Reading the interface of a TsaB minibinder

Our starting design is a 90-residue minibinder that rests two helices against a largely helical face of TsaB from Chlamydiota, the dimerization subunit of the tRNA threonylcarbamoyltransferase complex. Every structure and binding effect here is computed, not measured.

Target sequence: MKALILETSTQKSFLLLAKEGIPVKSKLLLGGPELSRTLAKEASMLLENEPVDFLLVGQGPGSYTGIRVGAALAKGLSFGWNIPLYGFCSLKAFAPNEDGPFTVLVDAKMGGVYALSGKRRGDQIDTDLPRLIRLHELEPLLQNNQTIVSPTPTELMKRLPHLTPKEASPSFSSLAAWAFLPEFQTPLELTYLSPFI

Starting design: MSFFKSLSSKEKKKFQEELDKAVKEFKENGDDDPEKLIDYFVKVSDKYFNNDAKRAVFDYLREVVKDTGGDITVDEVLDTFLHLVNLFFG

In silico complex, binder last:
Amino acid sequence: MKALILETSTQKSFLLLAKEGIPVKSKLLLGGPELSRTLAKEASMLLENEPVDFLLVGQGPGSYTGIRVGAALAKGLSFGWNIPLYGFCSLKAFAPNEDGPFTVLVDAKMGGVYALSGKRRGDQIDTDLPRLIRLHELEPLLQNNQTIVSPTPTELMKRLPHLTPKEASPSFSSLAAWAFLPEFQTPLELTYLSPFI
Amino acid sequence: MSFFKSLSSKEKKKFQEELDKAVKEFKENGDDDPEKLIDYFVKVSDKYFNNDAKRAVFDYLREVVKDTGGDITVDEVLDTFLHLVNLFFG
């Protein structure tokens, strides 16, 4: 069985082709404005006219336009091939490999941060729901002795200079394995966390 | 059962010929509006795509144009469309 995994909600966007829980091909995408211009081309090149058996797409939180364009392609492929489409929290893609408690942080702009807290034990991950947190409320919520990561630490540190998050890259081996677990094969529910009102 | 109808080699060739004609006509009218170009693609596709295929392809193309704020070129929209056709029918 093969899965196509798409994540387009952050500046570290990617496509991942997995077979039997193992990465086969991957492509890091140009983030930002170029994403919409290149996504279908990159998917076409990666798949080489071979359909997959199911799809996973990052549902956010993150860039509103990035989430929408990734979801639109995934929905189109799901309809076109008549295959299942599942969603996953986009921040899970950046979960650290080391065991123990962690928090993934992404700058949400407008005075906020997207956060996903969880715990890793080997190949298993257990997370809370993603949250939008005000900048001034963030540091009291971060426990000592946890791994703090961000796909874009430099942008985050400009607004939170007291944090030293490790830079996270997509966990392709983890995502490929998780994509084939029933507990990760959940209905797509796009996550548009609103700014503070 | 697939939501996409398979195209024969003859149908693919005729589709490409009709598409090339439509793009030429659009450009000769002096138009550069990406949304109007998509309307031309919809018309060409009516004989070749079922309703599910049209929805899948054109919902995506309209999201691309929206995401770029309309700053995408005619050639970029055409290139994106051809890659979508290849994904679904190749």
């Amino acid at each position: 069985m093969k899965a196509l995994i798409l994540e387009t909600s952050t500046q570290k966007s990617f496509l991942l082709l997995a077979k039997e829980g193992i990465p086969v091909k991957s492509k890091l995408l140009l983030g930002g404005p170029e994403l919409s211009r290149t996504l279908a081309k990159e998917a076409s090149m990666l798949l080489e006219n071979e359909p997959v058996d199911f799809l996973l797409v990052g549902q956010g939180p993150g860039s509103y336009t990035g989430i929408r364009v990734g979801a639109a392609l995934a929905k189109g492929l799901s309809f076109g091939w008549n295959i299942p489409l599942y969603g996953f929290c986009s921040l899970k893609a950046f979960a650290p490999n080391e065991d123990g408690p962690f928090t993934v942080l992404v700058d949400a702009k407008m005075g906020g941060v997207y956060a996903l807290s969880g715990k890793r034990r080997g190949d298993q991950i257990d997370t809370d729901l993603p949250r939008l947190i005000r900048l001034h409320e963030l540091e009291p919520l971060l426990q000592n002795n946890q791994t703090i990561v961000s796909p874009t630490p430099t942008e985050l540190m400009k607004r939170l200079p007291h944090l030293t998050p490790k830079e996270a890259s997509p966990s392709f081996s983890s995502l490929a394995a998780w994509a084939f677990l029933p507990e990760f094969q959940t209905p797509l529910e796009l996550t548009y966390l609103s700014p503070f009102i | 059962m697939s939501f996409f109808k398979s195209l024969s080699s003859k149908e693919k060739k005729k589709f490409q010929e009709e598409l090339d004609k439509a793009v030429k006509e659009f450009k000769e009218n002096g138009d550069d509006d990406p949304e109007k170009l998509i309307d031309y693609f919809v018309k060409v596709s009516d004989k070749y795509f079922n309703n599910d295929a049209k929805r899948a392809v054109f919902d995506y193309l309209r999201e691309v144009v929206k995401d770029t704020g309309g700053d995408i070129t005619v050639d970029e929209v055409l290139d994106t469309f051809l890659h979508l056709v290849n994904l679904f029918f190749g």

From the binder's third helix, Tyr60 lies against target Ala40, Val69, Ala72 and Leu73, while Glu63 forms a salt bridge with target Arg68. From the fourth, Glu76 pairs with target Arg37, and Leu87 and Phe88 meet target Leu77. Each trial makes one mutation in the parent, the best binder so far.

How does phenylalanine 4 to glutamate, in the binder's opening loop, change affinity for the target?

Result: It probably leaves it unchanged, and the parent stays. Neither side chain makes a lasting contact with the target, so there seems little to gain or lose.

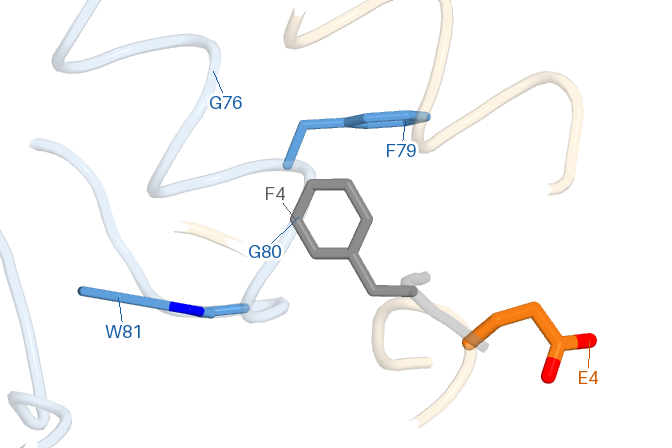
Phenylalanine 4 to glutamate near target Phe79, Gly80 and Trp81, with the old side chain gray, the new one orange and target residues blue. Here and below, any dashes link polar atoms that lie close in one sampled model; the text goes by what most predictions agree on, which may be fewer bonds.

Is tyrosine 60 to phenylalanine, in the third helix, likely to gain or lose affinity?

Result: It is predicted to gain, and Phe60 is carried forward. The ring keeps its contacts with target Ala40, Val69, Ala72 and Leu73 and adds Leu39. This nonpolar patch plausibly prefers a ring without a hydroxyl, which is costly to bury. Elsewhere, the backbone of binder Asp71 gains a hydrogen bond to target Arg37.

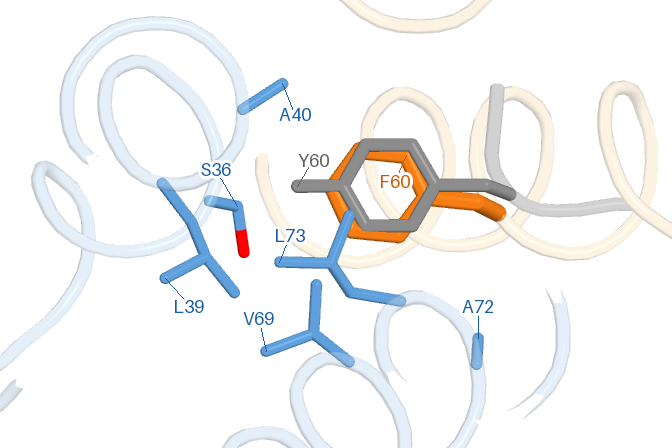
Tyrosine 60 to phenylalanine, with target Leu39, Ala40, Val69, Ala72 and Leu73.

Which label fits glutamate 63 to lysine, one turn along: beneficial, detrimental or neutral?

Result: Detrimental, by prediction, so Glu63 stays. Lysine lies against target Arg68, Val69 and Ala72, but the salt bridge to Arg68 gives way to neighboring positive charges. Repulsion probably contributes, and binder Phe60 also loses touch with target Leu39 and Ala40.

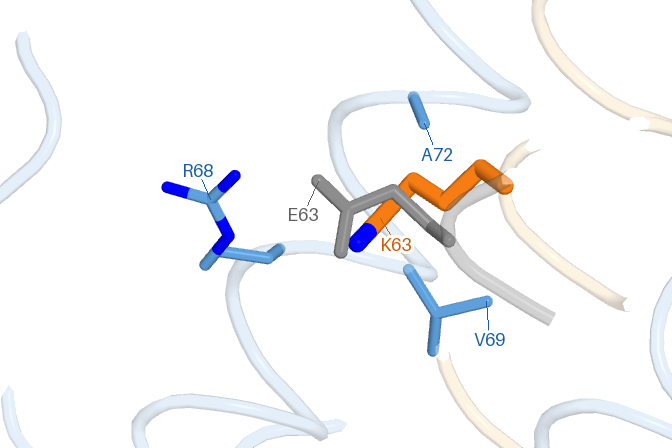
Glutamate 63 to lysine, with target Arg68, Val69 and Ala72.

Aspartate 67 to glycine, late in the third helix: keep or toss?

Result: Keep; predicted binding improves, and Gly67 joins the parent. Aspartate hydrogen-bonds to target Ser36 and Thr65, whereas glycine only grazes them and Pro33. Those losses do not explain a gain. Perhaps stripping water from the carboxylate costs more than its hydrogen bonds repay.

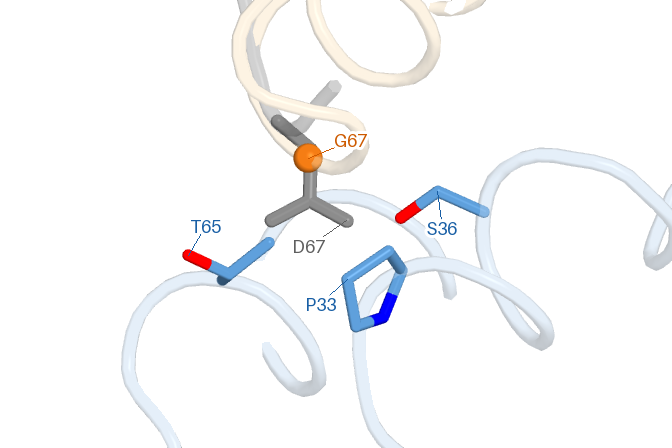
Aspartate 67 to glycine, with target Pro33, Ser36 and Thr65.

What does aspartate 59 to proline, also in the third helix, do to affinity?

Result: Predicted affinity holds, and Asp59 remains. Neither residue steadily touches the target. Proline often strains a helix, but here some contacts shift elsewhere with no evident net penalty.

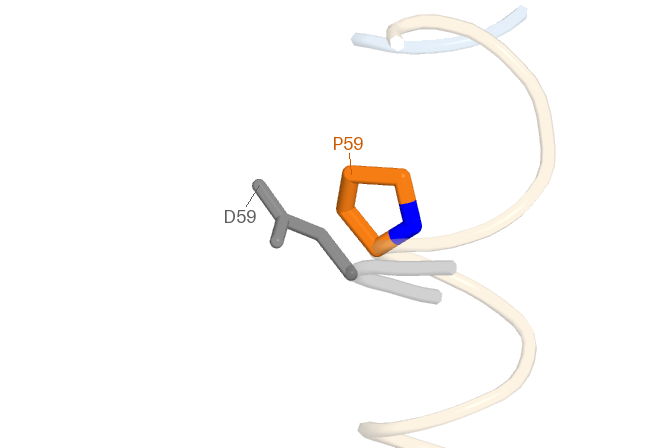
Aspartate 59 to proline, with no target residue near enough to draw.

Should we expect a gain or a loss from lysine 5 to glutamine, in the opening loop?

Result: Likely neither, so the parent is unchanged. Both residues merely brush target Gly80, suggesting that the charge matters little.

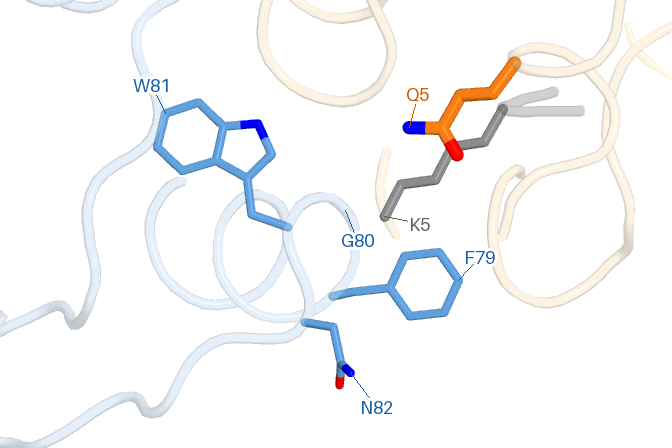
Lysine 5 to glutamine, with target Phe79, Gly80, Trp81 and Asn82.

Would you call leucine 87 to tyrosine, in the fourth helix, beneficial, detrimental or neutral?

Result: Detrimental to modelled binding, and we set it aside. Leucine touches target Ala40, Ala43, Ser44 and Leu77 and makes a backbone hydrogen bond to Trp81. Tyrosine reaches target Leu47 and leans on Trp81, but gives up Ala40, Leu77 and that bond. The rigid ring may fit this space poorly.

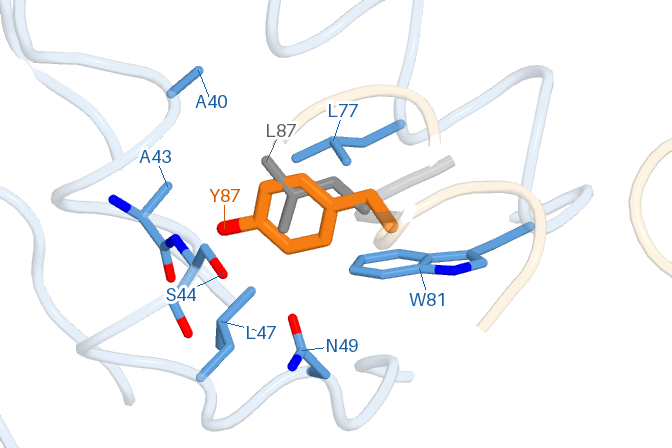
Leucine 87 to tyrosine, with target Ala43, Ser44, Leu47, Leu77 and Trp81.

Lysine 5 to histidine, back in the loop: keep or toss?

Result: Either, since predicted binding is about the same; Lys5 stays. The faint contact with target Gly80 fades, again suggesting that this side chain contributes little.

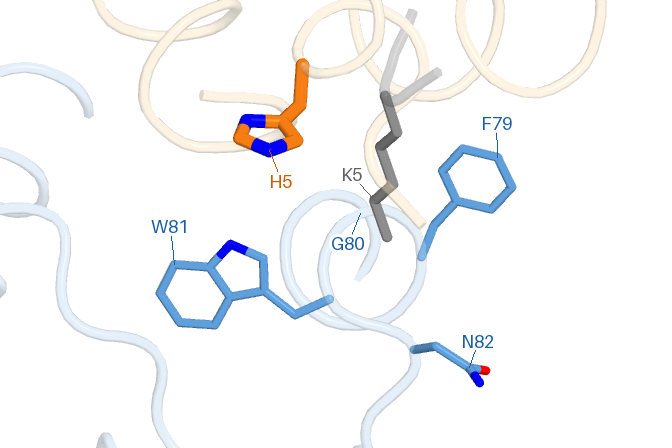
Lysine 5 to histidine, with target Phe79, Gly80, Trp81 and Asn82.

How does threonine 68 to phenylalanine, in the third helix, change affinity?

Result: It probably lowers it greatly, so Thr68 stays. Threonine rests against target Arg37, while the variant cannot be placed reliably on the target. Crowding by the large ring is a reasonable guess, but we have no dependable new contacts to check.

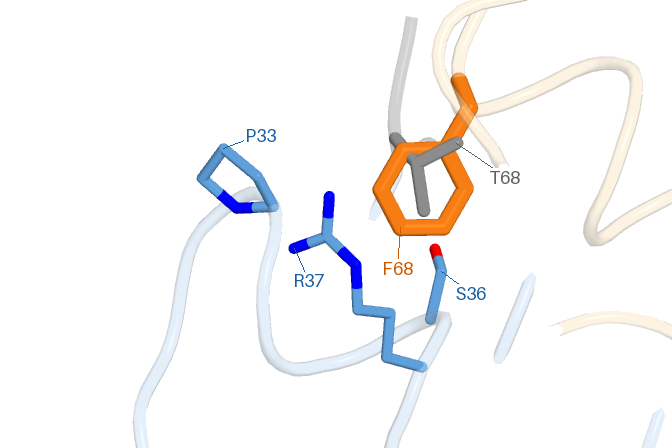
Threonine 68 to phenylalanine, with target Pro33, Ser36 and Arg37.

Is phenylalanine 88 to glutamate, in the fourth helix, likely to gain or lose affinity?

Result: It is predicted to lose, and Phe88 remains. The ring covers target Leu73, Gly76 and Leu77, whereas glutamate touches Leu77 and Gly80. A charged group is presumably a poor partner for this nonpolar surface.

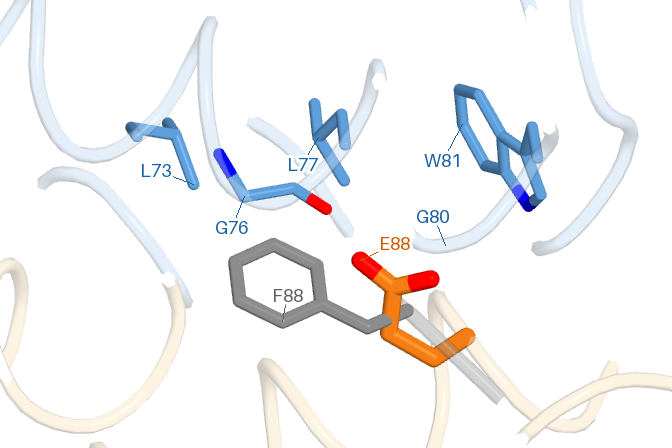
Phenylalanine 88 to glutamate, with target Leu73, Gly76, Leu77 and Gly80.

Beneficial, detrimental or neutral: which describes leucine 87 to methionine?

Result: Beneficial in the prediction, and Met87 enters the parent. It keeps target Ala43, Ser44 and Leu77 and the backbone hydrogen bond to Trp81, trading Ala40 for packing against Asn49 and Trp81. A flexible chain may reach farther while holding Leu77, which tyrosine does not manage. Next door, binder Phe88 shifts from target Leu73 and Gly76 toward Gly80 and Trp81.

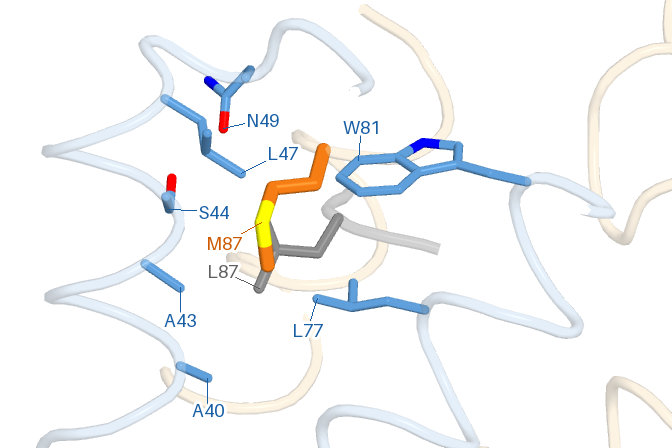
Leucine 87 to methionine, with target Ala43, Ser44, Asn49, Leu77 and Trp81.

Phenylalanine 60 to arginine, in the third helix: keep or toss?

Result: Toss; predicted binding worsens sharply. Phenylalanine sits among target Ala40, Val69, Ala72 and Leu73, but with arginine no trustworthy arrangement emerges. A patch that seems to disfavor tyrosine's hydroxyl would plausibly tolerate a full charge even less.

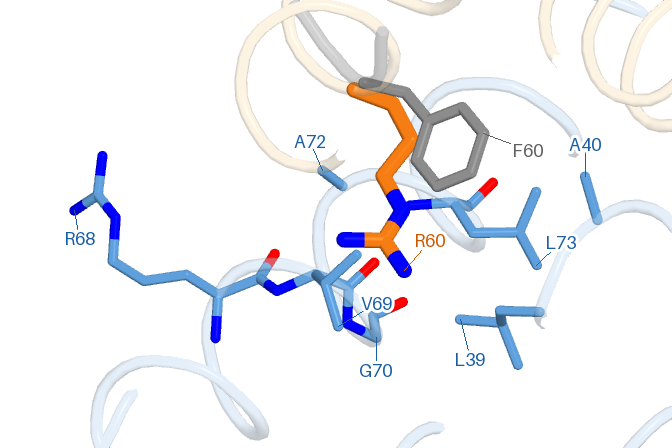
Phenylalanine 60 to arginine, overlaid on the parent's pose, with target Ala40, Val69, Ala72 and Leu73.

What happens to affinity with aspartate 79 to glutamate, in the binder's fourth helix?

Result: Probably nothing much, and the parent stands. Aspartate has no stable target contact, and the longer glutamate only skims target Lys41. Opposite charges come close without forming a salt bridge.

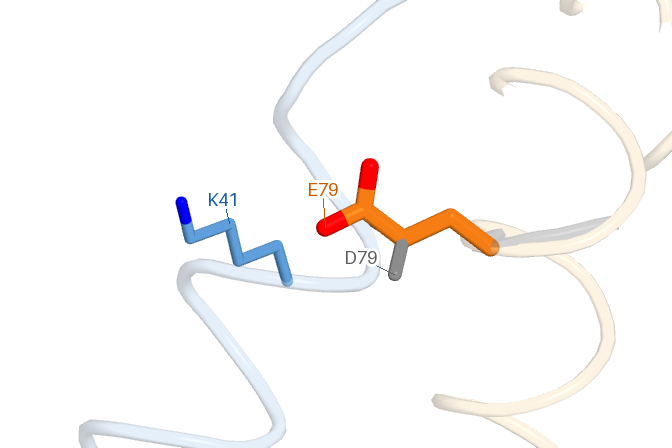
Aspartate 79 to glutamate, with target Lys41.

Do you expect glutamate 63 to aspartate, in the third helix, to gain or lose affinity?

Result: A large loss is predicted, so Glu63 stays. The salt bridge to target Arg68 survives, but contact with Ala72 goes, and binder Met87 loses target Asn49 and Leu77. The shorter chain may pull the binder out of position to keep its charge pair, though the contacts do not fully explain so large a drop. Together with the lysine trial, this suggests that both reach and charge matter.

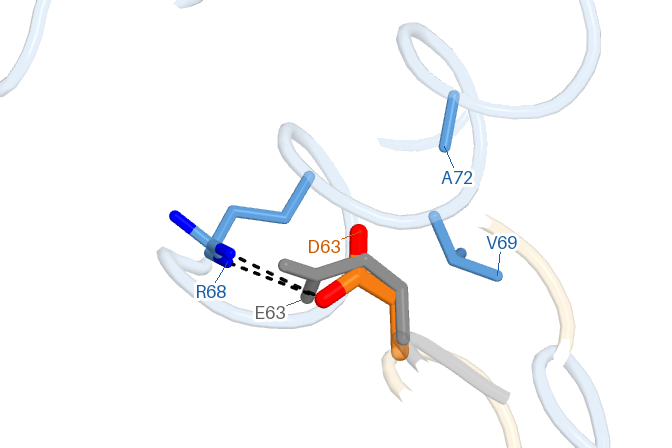
Glutamate 63 to aspartate, with target Arg68, Val69 and Ala72.

Is phenylalanine 4 to asparagine, in the opening loop, beneficial, detrimental or neutral?

Result: Detrimental, as computed, and Phe4 remains. Phenylalanine hardly reaches target Gly80, whereas asparagine sits against it and hydrogen-bonds to its backbone. Meanwhile, binder Met87 loses its packing against target Trp81. Since glutamate is tolerated here in an earlier parent, that disturbance seems a likelier cause than removal of the ring.

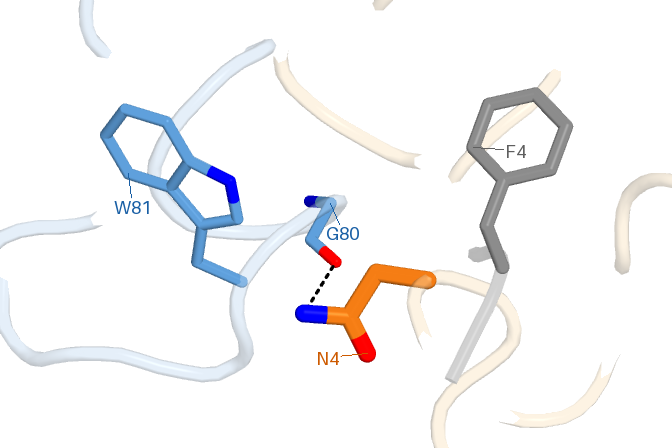
Phenylalanine 4 to asparagine, with target Gly80 and Trp81.

Histidine 83 to aspartate, in the fourth helix: keep or toss?

Result: Toss; expected binding worsens. Histidine spans target Ala40, Lys41 and Ser44, while aspartate loses Ser44 and forms no salt bridge with Lys41. Binder Met87 also loses packing against target Asn49 and Trp81. The ring's coverage appears more useful than a negative charge.

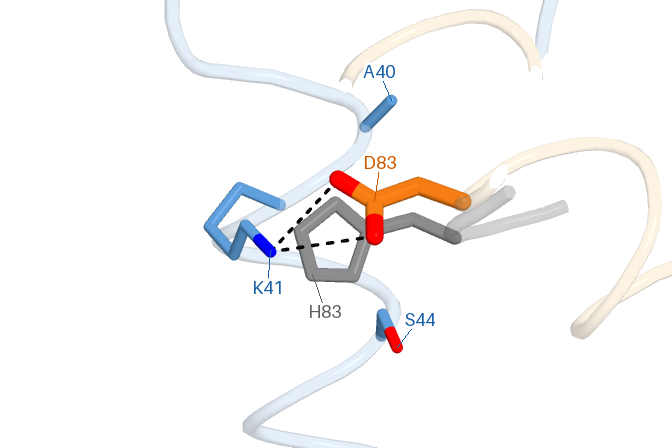
Histidine 83 to aspartate, with target Ala40, Lys41 and Ser44.

The best design overall combines tyrosine 60 to phenylalanine, aspartate 67 to glycine and leucine 87 to methionine. It is predicted to bind far better than the start, with a confidently modelled interface.

Final design: MSFFKSLSSKEKKKFQEELDKAVKEFKENGDDDPEKLIDYFVKVSDKYFNNDAKRAVFDFLREVVKGTGGDITVDEVLDTFLHLVNMFFG

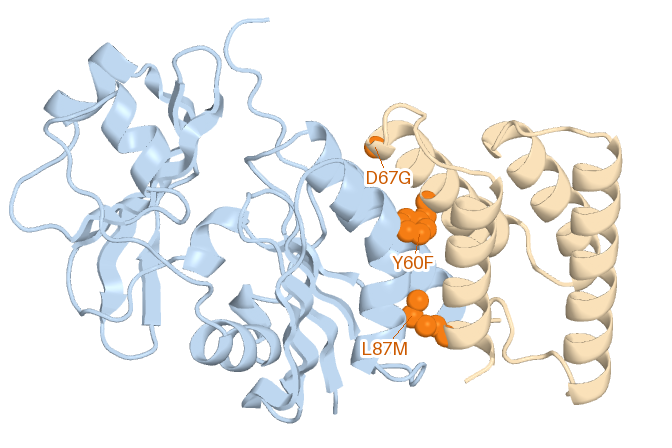
The final complex, with the target pale blue, the binder pale orange and side chains that differ from the start as orange spheres.

What, then, does this target want? The predictions favor a nonpolar ring at binder position 60 against target Ala40, Val69, Ala72 and Leu73, and flexible methionine at 87 beside phenylalanine at 88, covering target Leu77 and Trp81. They favor glutamate's length and charge at binder position 63, facing target Arg68, along with glycine over aspartate at 67 and histidine over aspartate at 83. Binder Thr68 and Glu76 both meet target Arg37, though Glu76 is untested.

In the binder, the predictions argue against charge at 60 or 88, large rings at 68 or 87, a shorter or positive side chain at 63, and asparagine at 4. The mutations tried at 5, 59 and 79 make little difference. On this face of TsaB, well-fitted nonpolar packing appears to count for more than an extra hydrogen bond.